The binder covered a mostly helical surface of the DUF6471 domain-containing protein from the Terrabacteria group, where exposed isoleucines and valines lay among polar and basic side chains.

Target sequence: MGLKEEIKAYIVSSGWSITDLNTELNKINGTDSSVQNLSNKIRKGSLKYSEVLQIAEIIGYDIKWIKKEGK

Starting minibinder, 84 residues: SASFRAPLEVAGRRFIFTGRHARIYERMLLLFDHYDDDFERRLEARVRALGDEPSDEAVFDALMSIARSKDPEELARIMRLAAQ

The predicted pose of the binder on its target:
């Protein structure tokens, strides 16, 4: 599963609507960006890592860096 | 909750989908791979062609028409997901 499919799967699994997610992101960031803009970022894979962390926090996931075996 | 009201900004105007239409639109925004720049360009053209004060329902119908033309099977899957 690629990065953009992964984020979509977590959002779907969480039960959050993209509209409510966008509203929460705007509140956190003090912005008024459209839900279409958020959709475009997800589809194009252009989310910043900071945006991914914010989304994860909102929908109830932790993101962890796991060191690969033998590295 | 607020997930049943979904705003669409197009052609310099704002439209609000409710109920089933909002659920379908939100699933399209997240899951419909064909909701791209070409899709948005077509939607803008369709909405402008509807005249000065198109209804939310007329805009939703335009949205469905474009989605069906690009990938009717994927649209059907999205509509099934929205019904759950």
């Amino acid at each position: 599963m690629g990065l953009k499919e992964e984020i979509k799967a977590y959002i779907v699994s969480s039960g959050w609507s993209i509209t409510d997610l966008n509203t929460e992101l705007n509140k956190i960031n003090g912005t008024d960006s459209s839900v279409q803009n958020l959709s475009n970022k997800i589809r194009k894979g252009s989310l910043k890592y900071s945006e991914v962390l914010q989304i994860a926090e909102i929908i109830g996931y932790d993101i962890k860096w796991i060191k690969k075996e033998g590295k | 909750s607020a997930s049943f009201r979904a705003p669409l900004e197009v052609a310099g105007r704002r439209f609000i989908f409710t109920g089933r239409h909002a659920r379908i639109y939100e699933r399209m925004l997240l899951l419909f791979d064909h909701y791209d720049d070409d899709f948005e360009r077509r939607l803008e053209a369709r909405v402008r062609a509807l005249g000065d004060e198109p209804s939310d329902e007329a805009v939703f119908d335009a949205l469905m028409s474009i989605a069906r033309s690009k990938d009717p099977e994927e649209l059907a899957r999205i509509m099934r997901l929205a019904a759950q």

At the outset, the binder's first helix laid L29 and L30 against a patch that included target I11, I18 and V35, while its E26 hydrogen-bonded to target S17 and T19. Binder D33 and D37 formed salt bridges with target K8 and K44, respectively, and the first strand met target Q36. All structures and effects described here were computed from models of the interface, not measured.

## Mutant 1: L29Q

L29Q sharply reduced predicted binding relative to the starting design. The leucine had nestled among target I18, V35, Q36 and S39, with a backbone hydrogen bond to S39, whereas the mutant could not be placed reliably. A polar amide was probably a poor match for this largely nonpolar site.

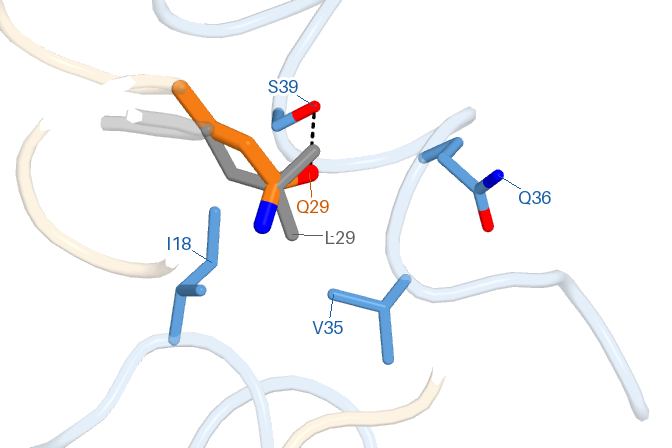
L29Q beside target I18, V35, Q36 and S39, with the old side chain in gray, the new one in orange and target residues in blue. In every panel, a dashed line is a polar contact in that particular model; a bond that most other predictions lack is treated as absent in the text.

## Mutant 2: A6V+R27I

Predicted binding was much stronger with A6V+R27I, which became the current lead. Position 6, on the first strand, only grazed target T19 as either residue, and position 27, on the first helix, had no lasting target contact before or after. Binder E26 gained packing against target S17. The more hydrophobic side chains may have settled the binder's own fold, but neither could be credited individually.

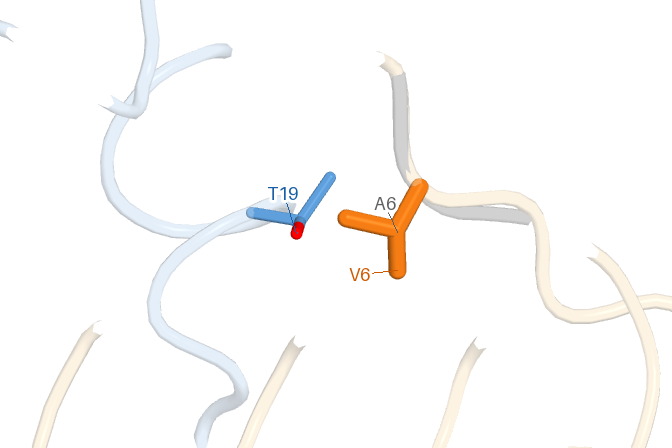
A6V near target T19.

## Mutant 3: Y25F

Y25F improved predicted binding and was carried forward. This first-helix ring only brushed target Q36, with or without its hydroxyl. Elsewhere, binder Y35 gained packing and a hydrogen bond with the same glutamine, so the benefit may have been indirect.

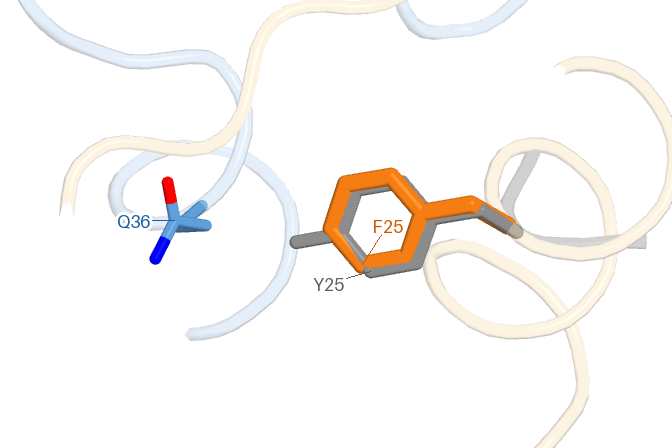
Y25F near target Q36.

## Mutant 4: L8G+E40V

The pair L8G+E40V was predicted to be highly damaging. Binder L8 had rested against target Q36, and E40, on the second helix, had hydrogen-bonded to target Q36 and N40. No dependable complex emerged for the mutant. Glycine removes a side chain and can loosen a strand, while valine cannot replace a carboxylate's hydrogen bonds, so either mutation could have been responsible.

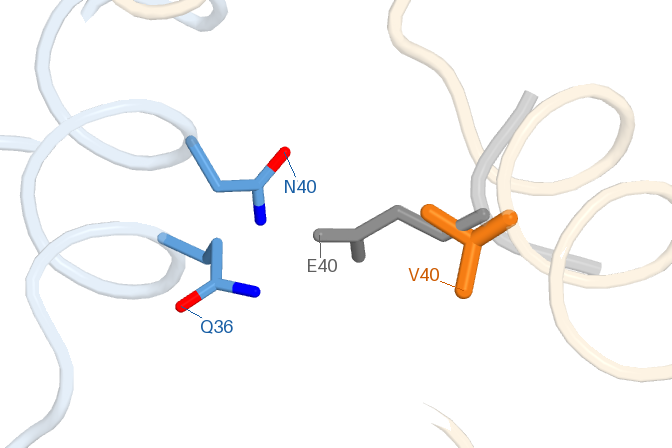
E40V with target Q36 and N40.

## Mutant 5: E9N+E40L

With E9N+E40L, predicted binding was far weaker than for the current lead. Strand position 9 lost its backbone hydrogen bond to target Q36, and L40 kept neither of the glutamate's bonds to target Q36 and N40. Binder Y35 also lost its bond to Q36. A new backbone bond from binder P7 apparently could not offset the thinner polar network around that glutamine.

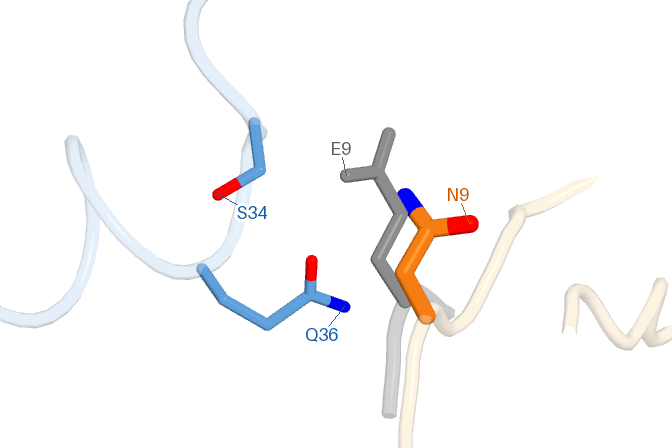
E9N with target S34 and Q36.

## Mutant 6: D56P

D56P left predicted binding essentially unchanged and was not kept. Neither residue at this third-helix position engaged the target, which may explain why even proline, often disruptive in helices, made little difference.

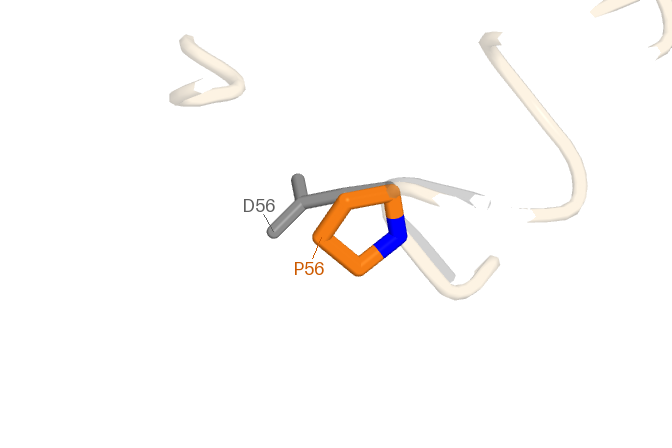
D56P, with no target residue near enough to be drawn.

## Mutant 7: R5M+L29V

R5M+L29V reduced predicted binding. Loop position 5 stayed at the fringe of target T19. Binder V29 retained packing with target I18 and Q36 and the backbone bond to S39, but no longer packed against V35 or S39. Binder V6 and F25 gained contacts, while F4 and E26 lost some. Valine's shorter reach was a plausible cause, although it was not tested alone.

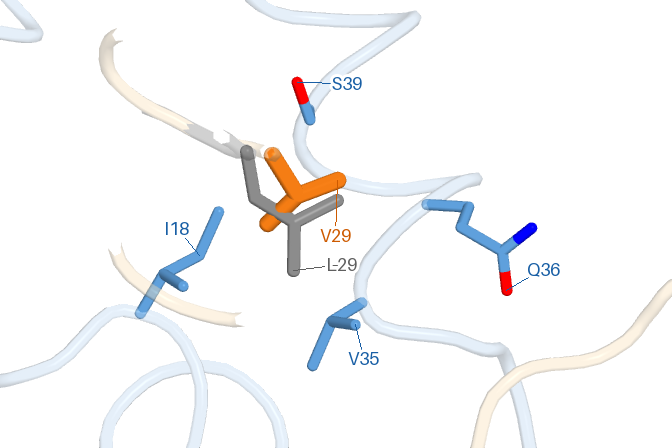
L29V among target I18, V35, Q36 and S39.

## Mutant 8: E26D

E26D made predicted binding much weaker. The glutamate had lain against target S17 and I18, hydrogen-bonding to the backbone of I18 and T19 and to the T19 side chain. Aspartate keeps the charge but is one methylene shorter. The mutant's placement was too uncertain to show whether that lost reach was the cause.

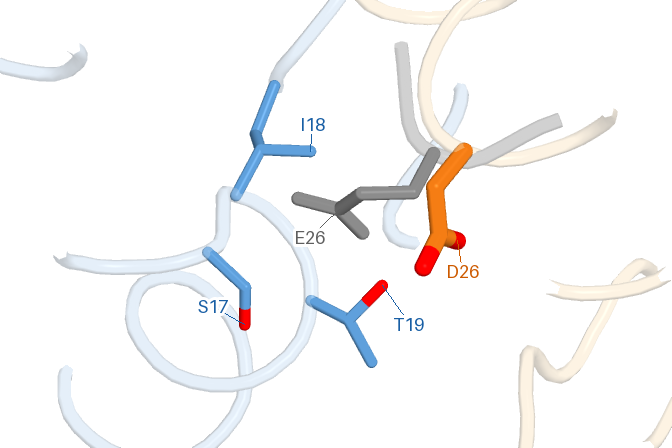
E26D laid onto the earlier design's pose, with target S17, I18 and T19.

## Mutant 9: L30A

A large reduction in predicted binding followed L30A. The leucine had leaned on target K8 and I11, whereas alanine made no lasting contact. The binder also shifted on the target, and its L29 came away from target I18, suggesting that hydrophobic bulk at position 30 helped seat the whole helix.

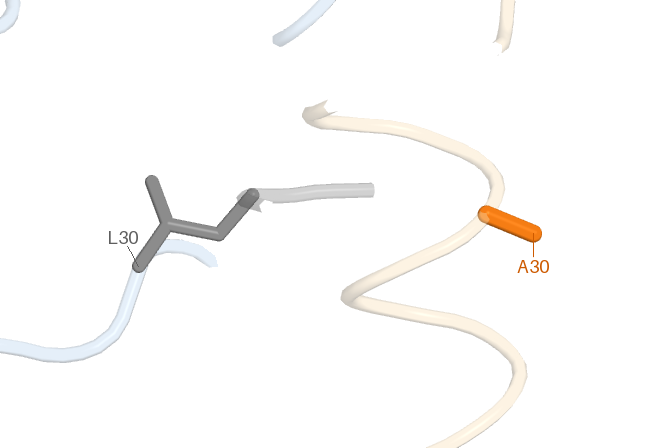
L30A, with the old binder laid onto the new pose and no target residue near enough to be drawn.

## Mutant 10: F4N+F25V

F4N+F25V was predicted to be severely damaging. Loop position 4 gave up its packing against target S17, and position 25 its faint contact with target Q36. Binder E26 also lost packing with target I18, and binder Y35 and E40 lost their hydrogen bonds to Q36. One or both aromatic rings may have braced the surrounding interface.

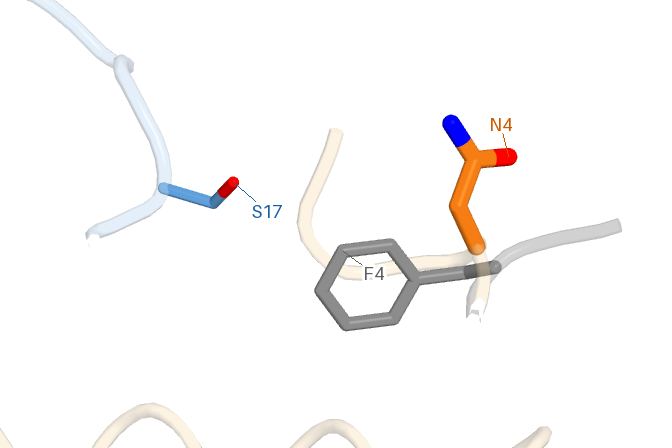
F4N beside target S17.

## Mutant 11: V6N+F25L

Predicted binding fell steeply with V6N+F25L. Binder V6 and F25 had only skimmed target T19 and Q36, respectively, yet the mutant had no convincing bound arrangement. Such marginal contacts did not explain the loss, though disturbed packing within the binder was a possibility.

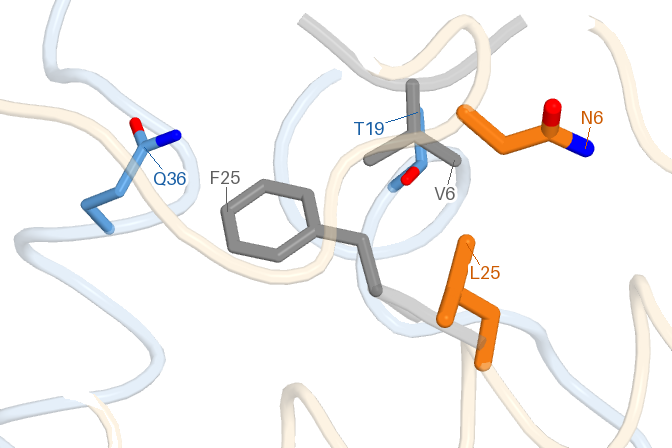
V6N+F25L with target T19 and Q36.

## Mutant 12: E26D+L31Q

E26D+L31Q was predicted to be advantageous, and this mutant became the current lead. Binder D26 gave up packing with target I18 but kept the hydrogen bonds to I18 and T19. On the same helix, Q31 settled against target V12, which the leucine had scarcely reached. Binder L30 also gained V12, and F4 and V6 closed onto T19, although Y35 lost its packing with target Q36.

Because E26D alone had been predicted to be very damaging, L31Q made the difference in this pairing, perhaps by seating the helix in a way that suited the shorter acid. L31Q was not tested by itself.

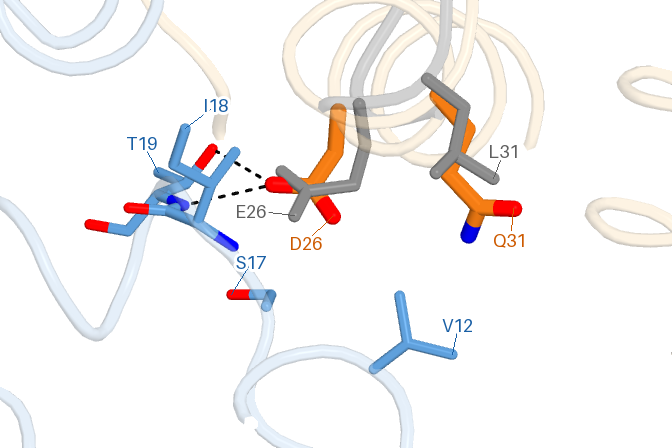
E26D+L31Q with target V12, S17, I18 and T19.

## Mutant 13: D26Y

Against the new lead, D26Y greatly reduced predicted binding. The aspartate had hydrogen-bonded to the backbone of target I18 and T19 at the start of a helix, where exposed amide groups typically welcome a carboxylate. With tyrosine, no trustworthy complex was obtained, probably because a bulky neutral ring could not cap the helix in the same way.

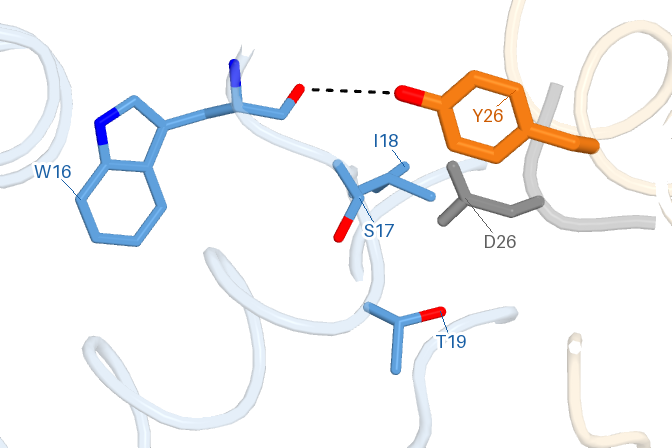
D26Y with target W16, S17, I18 and T19.

## Mutant 14: D26L+D36Y

D26L+D36Y gave far weaker predicted binding. Leucine removed the carboxylate that had bonded to target I18 and T19, and tyrosine replaced a loop aspartate lying against target R43. The binder's position became uncertain. Losing the helix cap was a likely cause, though removing a negative charge beside the arginine may also have mattered.

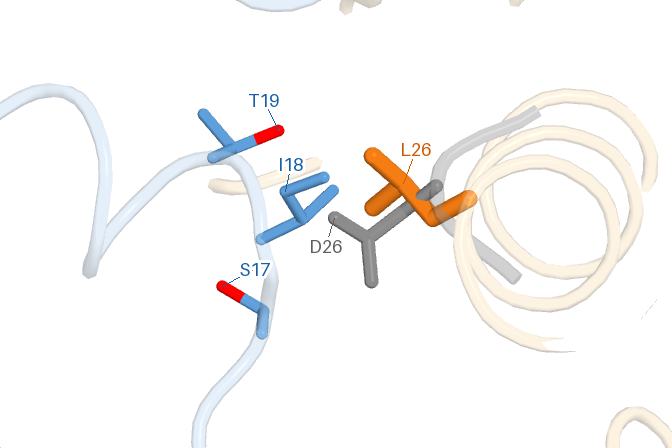
D26L with target S17, I18 and T19.

## Mutant 15: E9D

E9D was predicted to be tolerated, with no real gain, and the current lead stayed. The backbone hydrogen bond from position 9 to target Q36 survived the shorter side chain. Binder E40 lost its own bond to Q36 at little apparent cost.

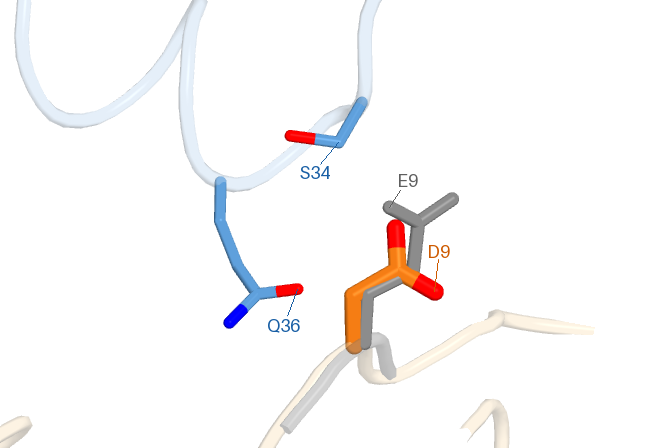
E9D near target S34 and Q36.

## Mutant 16: E9Y+R46L

Predicted binding was about the same with E9Y+R46L, and neither mutation was kept. Binder Y9 preserved the backbone bond to target Q36 and added packing against S34, while position 46, on the second helix, remained out of contact. Binder L30 also reached target I18, but the extra contacts brought no evident benefit.

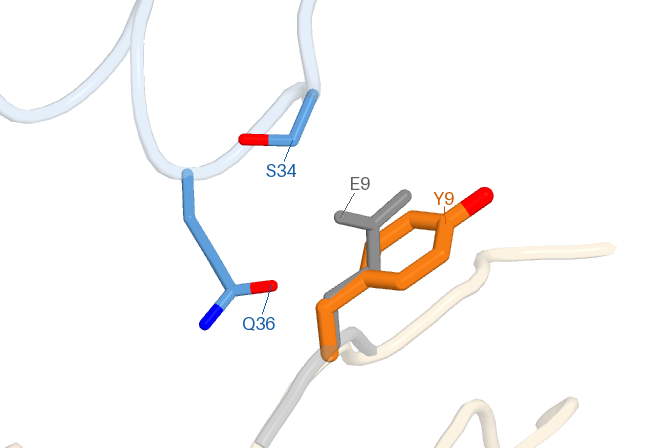
E9Y near target S34 and Q36.

## The final design

The best design was mutant 12, carrying A6V+Y25F+E26D+R27I+L31Q. Its predicted binding was much stronger than that of the starting design, and its interface was modelled with confidence.

Final sequence: SASFRVPLEVAGRRFIFTGRHARIFDIMLLQFDHYDDDFERRLEARVRALGDEPSDEAVFDALMSIARSKDPEELARIMRLAAQ

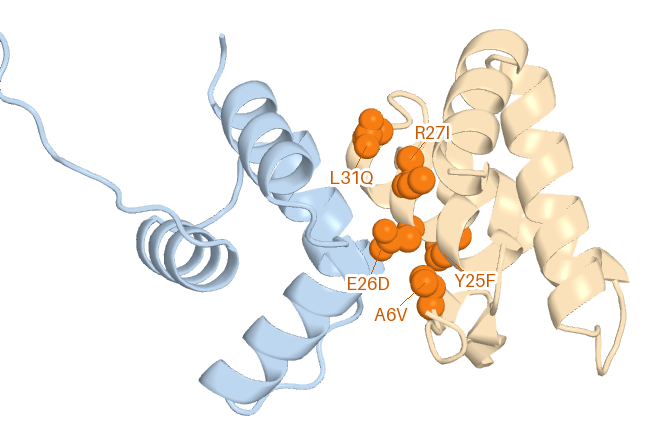
The final complex, with the target in pale blue, the binder in pale orange and side chains that differ from the start as orange spheres.

## What the predictions favored

The predictions favored two leucines at the center of the interface: binder L29 against target I18, V35, Q36 and S39, and binder L30 against target K8, I11, V12 and I42. They also favored a carboxylate at binder position 26, bonding to target I18 and T19. Glutamate served there, while aspartate did so only alongside binder Q31, which lay against target V12.

Around this center, the final model paired binder D33 with target K8 and binder D37 with target R43 and K44, although neither acid was ever varied. Nonpolar binder residues F4, V6 and L8 covered target S17, T19 and Q36, and phenylalanine was preferred to tyrosine at binder position 25. Binder position 9 accepted different side chains where its backbone bond to Q36 persisted.

The predictions argued against a polar residue at binder position 29, a small one at 30 and a bulky neutral one at 26. Paired mutations also suggested caution about shortening L29, making position 6 polar, or removing F4, L8, F25, D36 or E40, though their individual costs remained unresolved.